The target is a cystatin domain-containing protein from Sinocyclocheilus grahami.

Target sequence, possibly one domain of the protein: MSMPGGWSPVKPVTLEVIKICLEMRKQIEDNVENGSDSKVYIPLVYSSQIVNGTNYVVKVFLGGRDDGVCVHAKVHQALACSGGKLTLSGFQFPKTFGEPLNPF

Starting nanobody, numbered sequentially rather than by an antibody scheme: EVQLVESGGGLVQPGGSLRLSCAASGYRHGIFLQGWYRQAPGKGREFVAAIINTEITSYADSVKGRFTISRDNSKNTVYLQMNSLRAEDTAVYYCAAVLHRNIYHLYWGQGTQVTVSS

The predicted pose of the binder on its target:
Amino acid sequence: MSMPGGWSPVKPVTLEVIKICLEMRKQIEDNVENGSDSKVYIPLVYSSQIVNGTNYVVKVFLGGRDDGVCVHAKVHQALACSGGKLTLSGFQFPKTFGEPLNPF
Amino acid sequence: EVQLVESGGGLVQPGGSLRLSCAASGYRHGIFLQGWYRQAPGKGREFVAAIINTEITSYADSVKGRFTISRDNSKNTVYLQMNSLRAEDTAVYYCAAVLHRNIYHLYWGQGTQVTVSS
């Protein structure tokens, strides 16, 4: 069940996806309330879609009090011939730890 | 069923050191993330440190440079080396884990008390 939209199954982040998340850390953290109290930033799971480059949706754990909080971020990576630039194209916040990641 | 067993807590003077251990058992397909949270009296539980895929580490700002997380894969054990301890480090320290087979669930240990008394 992956044809229209072409999103991969949700799976644990790879080293490549972790590097993407680290590169986008500032942009992602700037869009959430939990910035200054915690430096927790742990990518957990992702899904990807090849569309004139690659779209990623990633669940990132941000820590915090009690059970903590997550963000679901969407990042676009341009084609290599266009420089491979990463852009934050969307996010959903706040998200709970147990809340499934769904492409958006 | 996964079990997380903490040890190594105790009473220490400010500036001292402790090493916490968290042994994991009863799981399949490996542990994706293992780490430490702490809860001080009257406060919520807060993140301390974690290790992801046995190599990537993350720390709360309040402990960076003083605490070090490491993993011994042969023993399925994660350690938290705590140096330069301060009174504000007093808390119950909980081991936590996320398994590859259930990536939306955070498993908890029973906790171990760390007390830093001046």
């Amino acid at each position: 069940m992956s044809m229209p939209g072409g999103w991969s199954p949700v799976k644990p982040v790879t080293l490549e996806v972790i590097k993407i998340c680290l590169e986008m850390r500032k942009q992602i953290e700037d869009n959430v309330e939990n910035g200054s109290d915690s430096k927790v930033y742990i990518p957990l799971v992702y899904s990807s879609q090849i569309v004139n480059g690659t779209n990623y949706v990633v669940k990132v754990f941000l820590g915090g009090r009690d059970d903590g909080v997550c963000v679901h971020a969407k990042v676009h990576q341009a084609l290599a011939c266009s420089g491979g630039k990463l852009t934050l194209s969307g996010f959903q916040f706040p998200k709970t730890f147990g809340e499934p990641l769904n492409p958006f | 069923e996964v079990q997380l067993v903490e040890s190594g807590g105790g009473l220490v003077q400010p500036g001292g050191s402790l090493r916490l251990s968290c042994a994991a058992s009863g799981y399949r397909h490996g542990i994706f993330l293992q780490g430490w949270y702490r809860q001080a009296p009257g406060k919520g539980r807060e993140f301390v440190a974690a290790i992801i895929n046995t190599e990537i580490t993350s720390y709360a700002d309040s402990v960076k440079g003083r605490f070090t997380i490491s993993r011994d894969n042969s023993k399925n054990t994660v350690y938290l080396q705590m140096n330069s301890l301060r009174a504000e480090d007093t808390a119950v320290y909980y081991c936590a884990a996320v398994l590859h087979r259930n990536i939306y669930h955070l498993y908890w240990g029973q906790g171990t008390q760390v007390t830093v008394s001046s």

All structures and binding effects described here are computed predictions, not laboratory measurements.

## Round 1: CDR1 and CDR2

The nanobody takes F32->Y + S58->K. Its F32 rests against target P12, V13 and L44, and its S58 against target I42. The variant is expected to be a weaker binder, so the starting design remains the current lead. It has no reliable placement on the target, though added polarity beside nonpolar residues is a plausible cause.

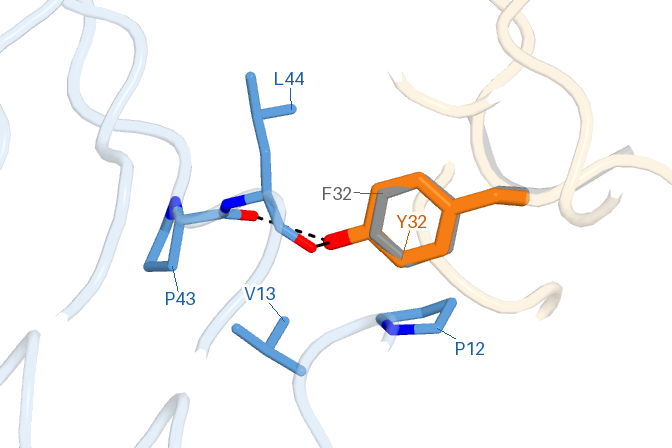
F32->Y near target P12, V13, P43 and L44, with the old side chain gray, the new one orange and target residues blue. These views use one predicted model apiece and draw its polar contacts as dashes; only those that persist from model to model count as bonds in the text.

## Round 2: Around position 32

Next is F32->Y + L33->Q + Y59->F. Beside F32, binder L33 touches target I42, while Y59 has no lasting contact. The predicted effect is negative, and the binding mode is again uncertain. Glutamine may suit the hydrophobic surface poorly, but the mutations cannot be separated.

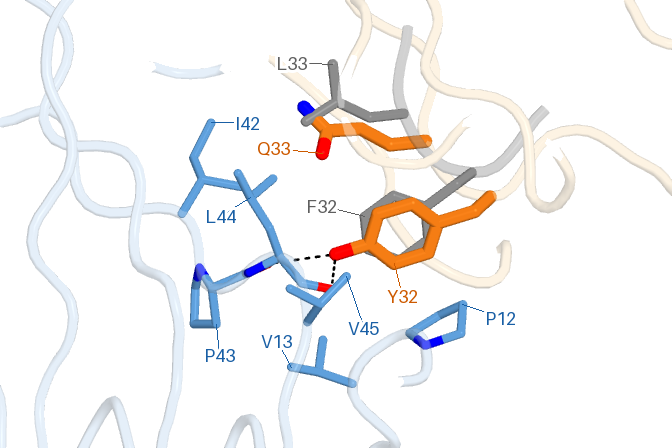
F32->Y and L33->Q near target P12, V13, I42 and L44.

## Round 3: Isoleucine to leucine

I31->L + I103->L changes a CDR1 residue with no persistent contact and a CDR3 residue touching target V45. The result is a predicted gain, and both mutations enter the current lead. L31 stays unengaged, while L103 reaches target P12 as well as V45. Leucine branches farther from the backbone, which may fit this patch better.

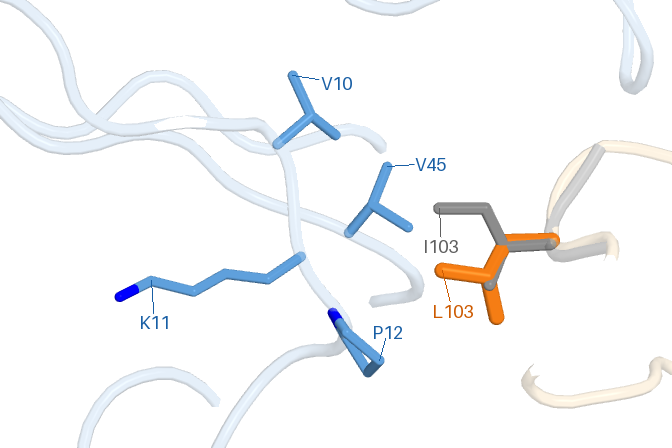
I103->L near target V10, K11, P12 and V45.

## Round 4: All three loops

In L33->F + T54->F + L106->R, the outgoing L33 touches target I42, T54 has no regular partner, and L106 lies against target F97. The modelled interaction gets much stronger, and all three are carried forward.

F33 spans target I42 and L44. R106 keeps F97 and adds a salt bridge and a backbone hydrogen bond with target D67, while F54 makes no consistent contact. Elsewhere, binder N53 gains a hydrogen bond to the backbone of target V13, and several nonpolar contacts shift. Broader hydrophobic coverage and the new polar links could both contribute.

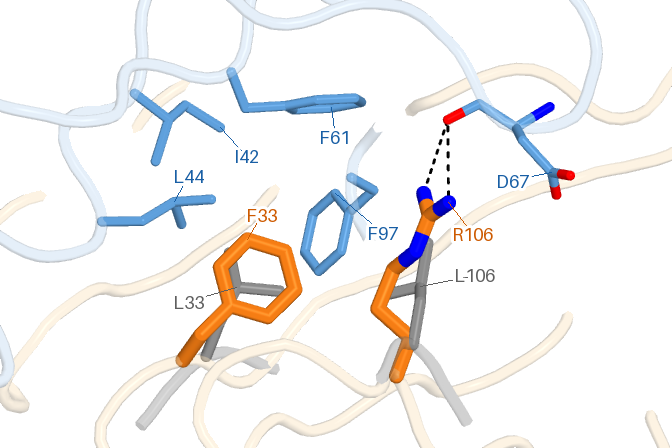
L106->R and L33->F near target I42, L44, F61, D67 and F97.

## Round 5: Smaller CDR3 side chains

L103->A + R106->S replaces the leucine now covering target V10, P12 and V45 and the arginine engaging target D67 and F97. A large predicted loss follows, with no dependable bound structure. Both replacements are probably too short to reach the old partners.

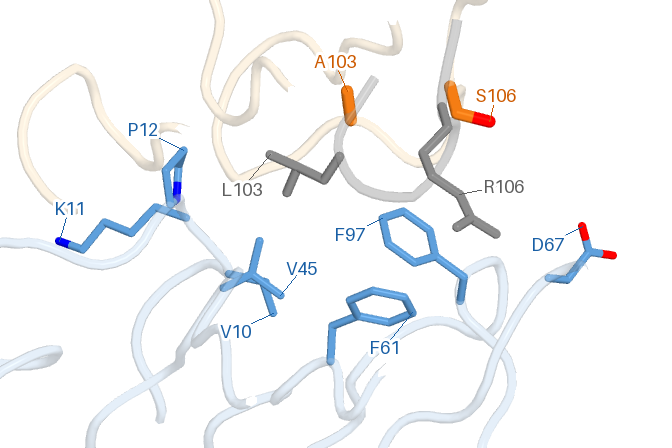
L103->A and R106->S, with the variant laid onto the earlier design's pose, near target V10, P12, V45, D67 and F97.

## Round 6: Positions 104 and 106

Y104->M + R106->P changes that arginine again, along with a tyrosine that touches target K59, G98 and P100 and hydrogen-bonds to the backbone of target L101. The pair is predicted to be highly damaging, and the complex is left ill-defined. Methionine lacks the flat ring, and proline may distort CDR3.

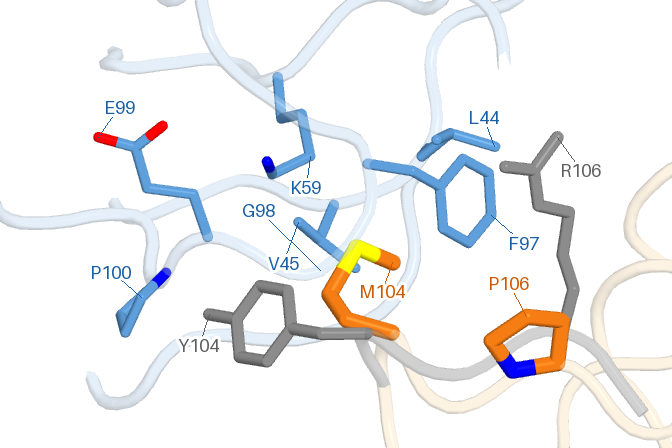
Y104->M and R106->P near target K59, F97, G98 and P100.

## Round 7: Two polar contacts

N53->L + R106->G alters the binder's links to the backbone of target V13 and to target D67 and F97. The variant is expected to be a far weaker binder and has no trustworthy pose. Leucine cannot form side-chain hydrogen bonds and glycine offers F97 no side chain, so either could be responsible.

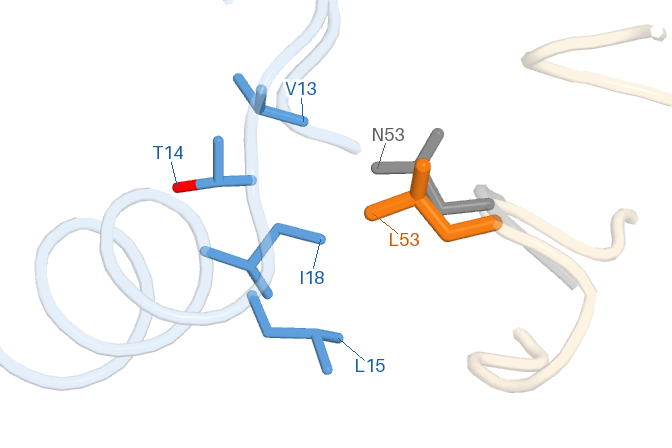
N53->L near target V13, T14, L15 and I18.

## Round 8: Positions 32, 52 and 106

With F32->L + I52->S + R106->S, three contacts change: F32 on target P12, L44 and V45, I52 on target I42, and R106 on target D67 and F97. The predicted effect is strongly negative. No clear binding mode emerges, perhaps because shrinking all three removes too much buried surface.

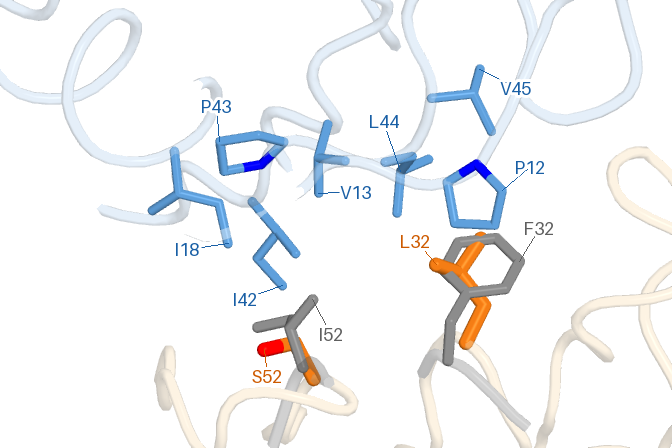
F32->L and I52->S near target P12, I42, L44 and V45.

## Round 9: Larger rings

F32->Y + H100->Y + Y104->W enlarges two binder rings beside target P12 and the one bonded to the backbone of target L101. The modelled interaction gets much weaker.

Y32 gains a hydrogen bond to the backbone of target L44 but leaves V45, and Y100 keeps P12. W104 reaches target V10 and V45 but loses K59 and the L101 bond. Binder F33 also leaves target I42, and N53 loses its hydrogen bond, suggesting that the extra bulk displaces neighbours.

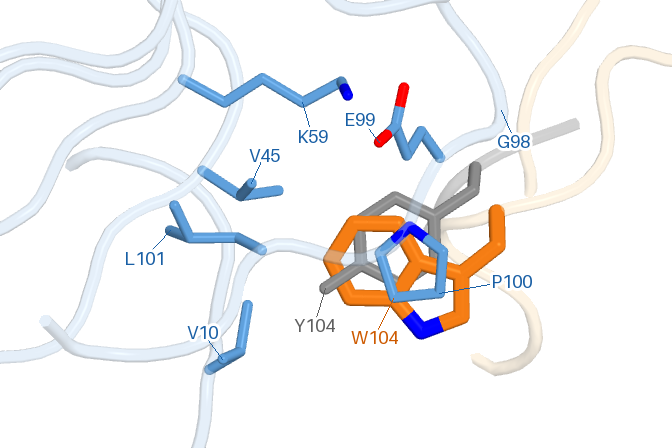
Y104->W near target V10, V45, K59, P100 and L101.

## Round 10: The periphery

R28->T + I56->V changes an arginine without a regular partner and an isoleucine that only grazes target L15 and I18. The pair is predicted to be advantageous and joins the current lead. V56 settles against I18, T28 stays unengaged, and binder F32 loses target L44. Valine may fit the target helix better, but these contacts do not clearly explain the gain.

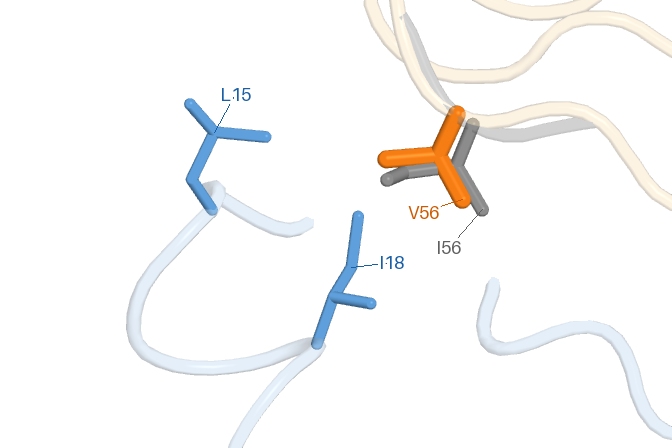
I56->V near target L15 and I18.

## Round 11: Positions 32 and 106

F32->Y + R106->L replaces the ring on target P12 and V45 and the arginine on target D67 and F97. The outcome is a large predicted loss. Y32 retains only P12, and L106 only F97. In the binder framework, R45 loses its backbone hydrogen bond to target D66, and E46 its salt bridge to target R65. The cost may come from loosening both patches together.

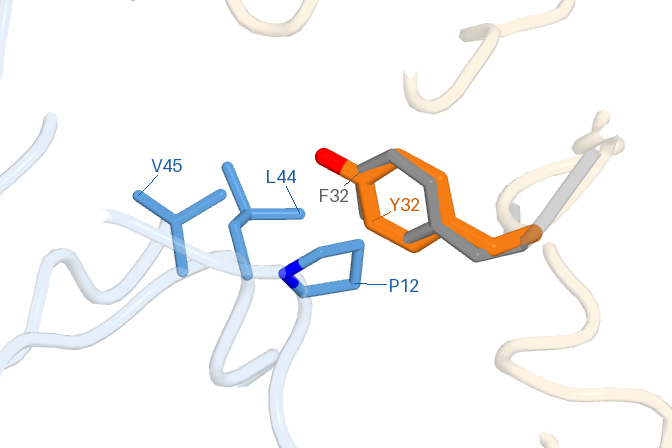
F32->Y near target P12, L44 and V45.

## Round 12: Positions 33, 103 and 104

In F33->Y + L103->F + Y104->R, the outgoing residues touch target I42 and L44, the V10/P12/V45 patch, and K59, G98, P100 and L101, respectively. This is expected to be a much weaker binder.

Y33 keeps its partners, but F103 loses P12. R104 hydrogen-bonds to the G98 backbone while giving up K59 and L101, and binder F32 and the framework also lose contacts. A positive charge may be unwelcome near target K59.

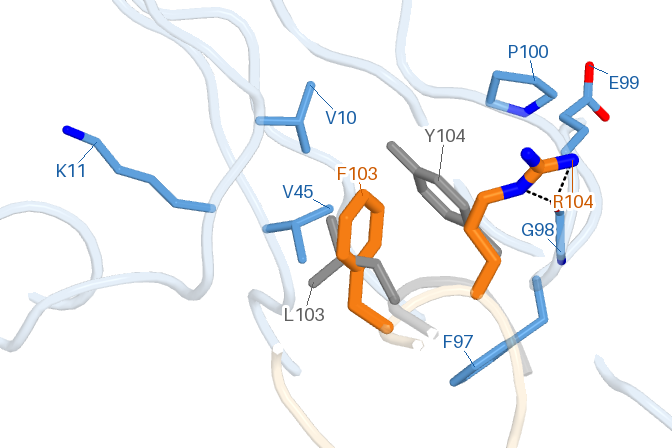
Y104->R and L103->F near target V10, V45, G98 and P100.

## Round 13: Neighbours in CDR3

L103->E + Y104->F changes the leucine on target V10, P12 and V45 and the tyrosine bonded to target L101. The predicted effect is sharply negative. E103 keeps only V45. F104 lacks the hydrogen bond but spreads onto target V45 and E99, while the framework links to target R65 and D66 disappear. A carboxylate on a nonpolar patch is the likelier liability.

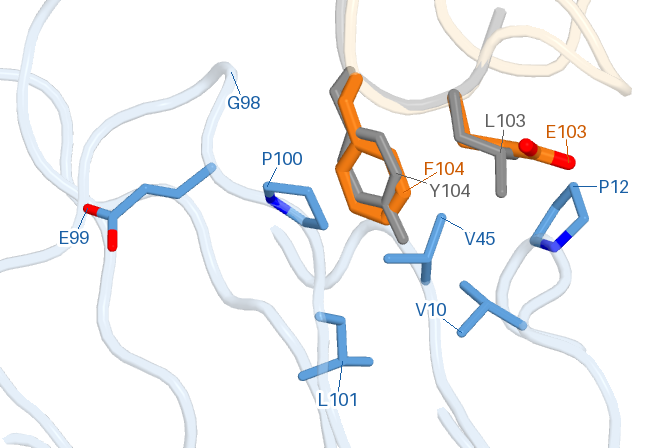
Y104->F and L103->E near target V10, P12, V45, P100 and L101.

## Round 14: Hydroxyls and a charge

F32->Y + N102->D + Y104->F alters the ring on target P12 and V45, an unengaged asparagine, and the tyrosine bonded to target L101. The modelled interaction gets weaker. Y32 adds target L44, F104 adds V45 but lacks the hydrogen bond, and D102 finds no partner. The framework again loses its links to target R65 and D66, which may offset the added packing.

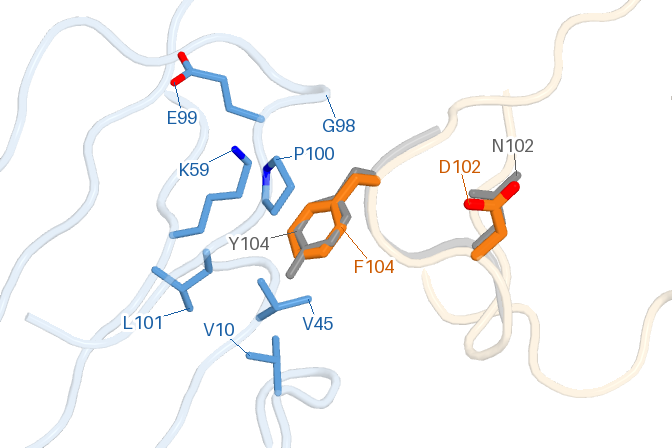
Y104->F and N102->D near target V45, K59, P100 and L101.

## Round 15: Positions 58, 104 and 106

S58->G + Y104->F + R106->L replaces the serine on target I42, the tyrosine bonded to target L101 and the arginine paired with target D67. The combination gives a predicted gain and becomes the current lead.

G58 only brushes I42, F104 covers target V45, K59 and G98 through L101, and L106 touches D67 and F97. Binder F33 moves from I42 to target F61 and F97, and binder Y37 hydrogen-bonds to the D67 backbone, although framework contacts with target R65 and D66 fade.

F104 and L106 both appeared in earlier predicted losses, so their value seems to depend on context. Glycine may let the binder reseat, making the arginine's salt bridge dispensable.

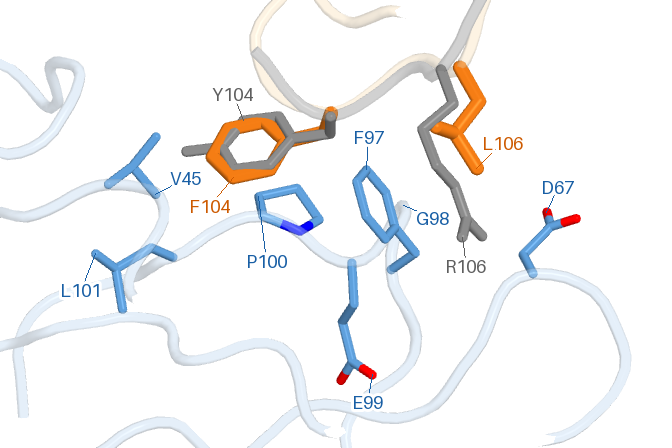
Y104->F and R106->L near target V45, D67, F97, P100 and L101.

## Round 16: Positions 33, 58 and 106

F33->L + G58->A + L106->K changes the ring on target L44, F61 and F97, the glycine skimming target I42, and the leucine on target D67 and F97. It is predicted to be very damaging and is dropped.

K106 restores the salt bridge and backbone bond with D67, and A58 meets I42. However, L33 merely grazes L44, and binder Y37 loses D67. The recovered charge pair apparently cannot compensate for the lost aromatic packing.

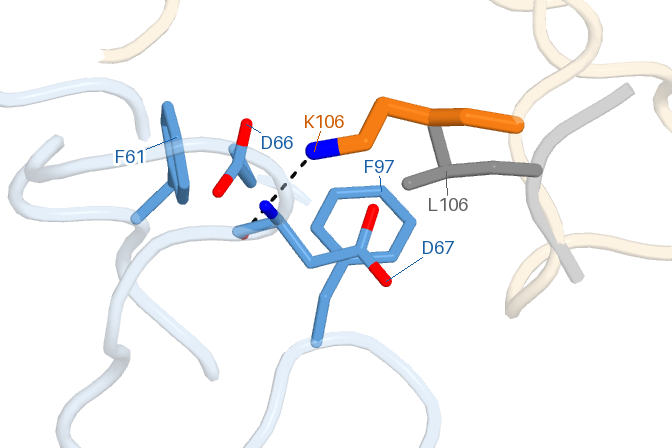
L106->K near target F61, D66, D67 and F97.

## What this target wants

The best design comes from round 15 and is expected to be a far stronger binder than the start: EVQLVESGGGLVQPGGSLRLSCAASGYTHGLFFQGWYRQAPGKGREFVAAIINFEVTGYADSVKGRFTISRDNSKNTVYLQMNSLRAEDTAVYYCAAVLHRNLFHLYWGQGTQVTVSS

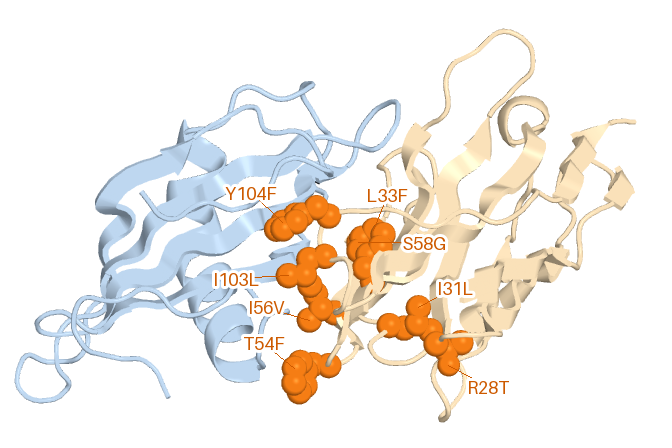
The whole final complex, with the target pale blue, the binder pale orange and side chains that differ from the start as orange spheres.

The predictions favor a largely hydrophobic binder face, though no mutation was tested alone. Aromatic F33 covers target L44, F61 and F97, while F104 covers V45, K59 and the G98 to L101 loop. F32 and medium-sized, nonpolar L103 share target P12 and V45. Position 106 favors a side chain long enough to reach target F97, with leucine or arginine serving according to context.

In CDR2, nonpolar I52 meets target I42, and G58 may leave useful room. In the final model, F54 and V56 lie against the target helix at I18. The framework also contributes: F47 covers target V40 and F61, Y37 bonds to the D67 backbone, and R45 pairs with D67 and again bonds to the D66 backbone.

The predictions disfavor combinations containing tyrosine at binder position 32, smaller or polar residues at 33, alanine, glutamate or phenylalanine at 103, methionine, arginine or tryptophan at 104, and serine, glycine or proline at 106. They also argue against trading broad nonpolar packing for a single hydrogen bond or salt bridge.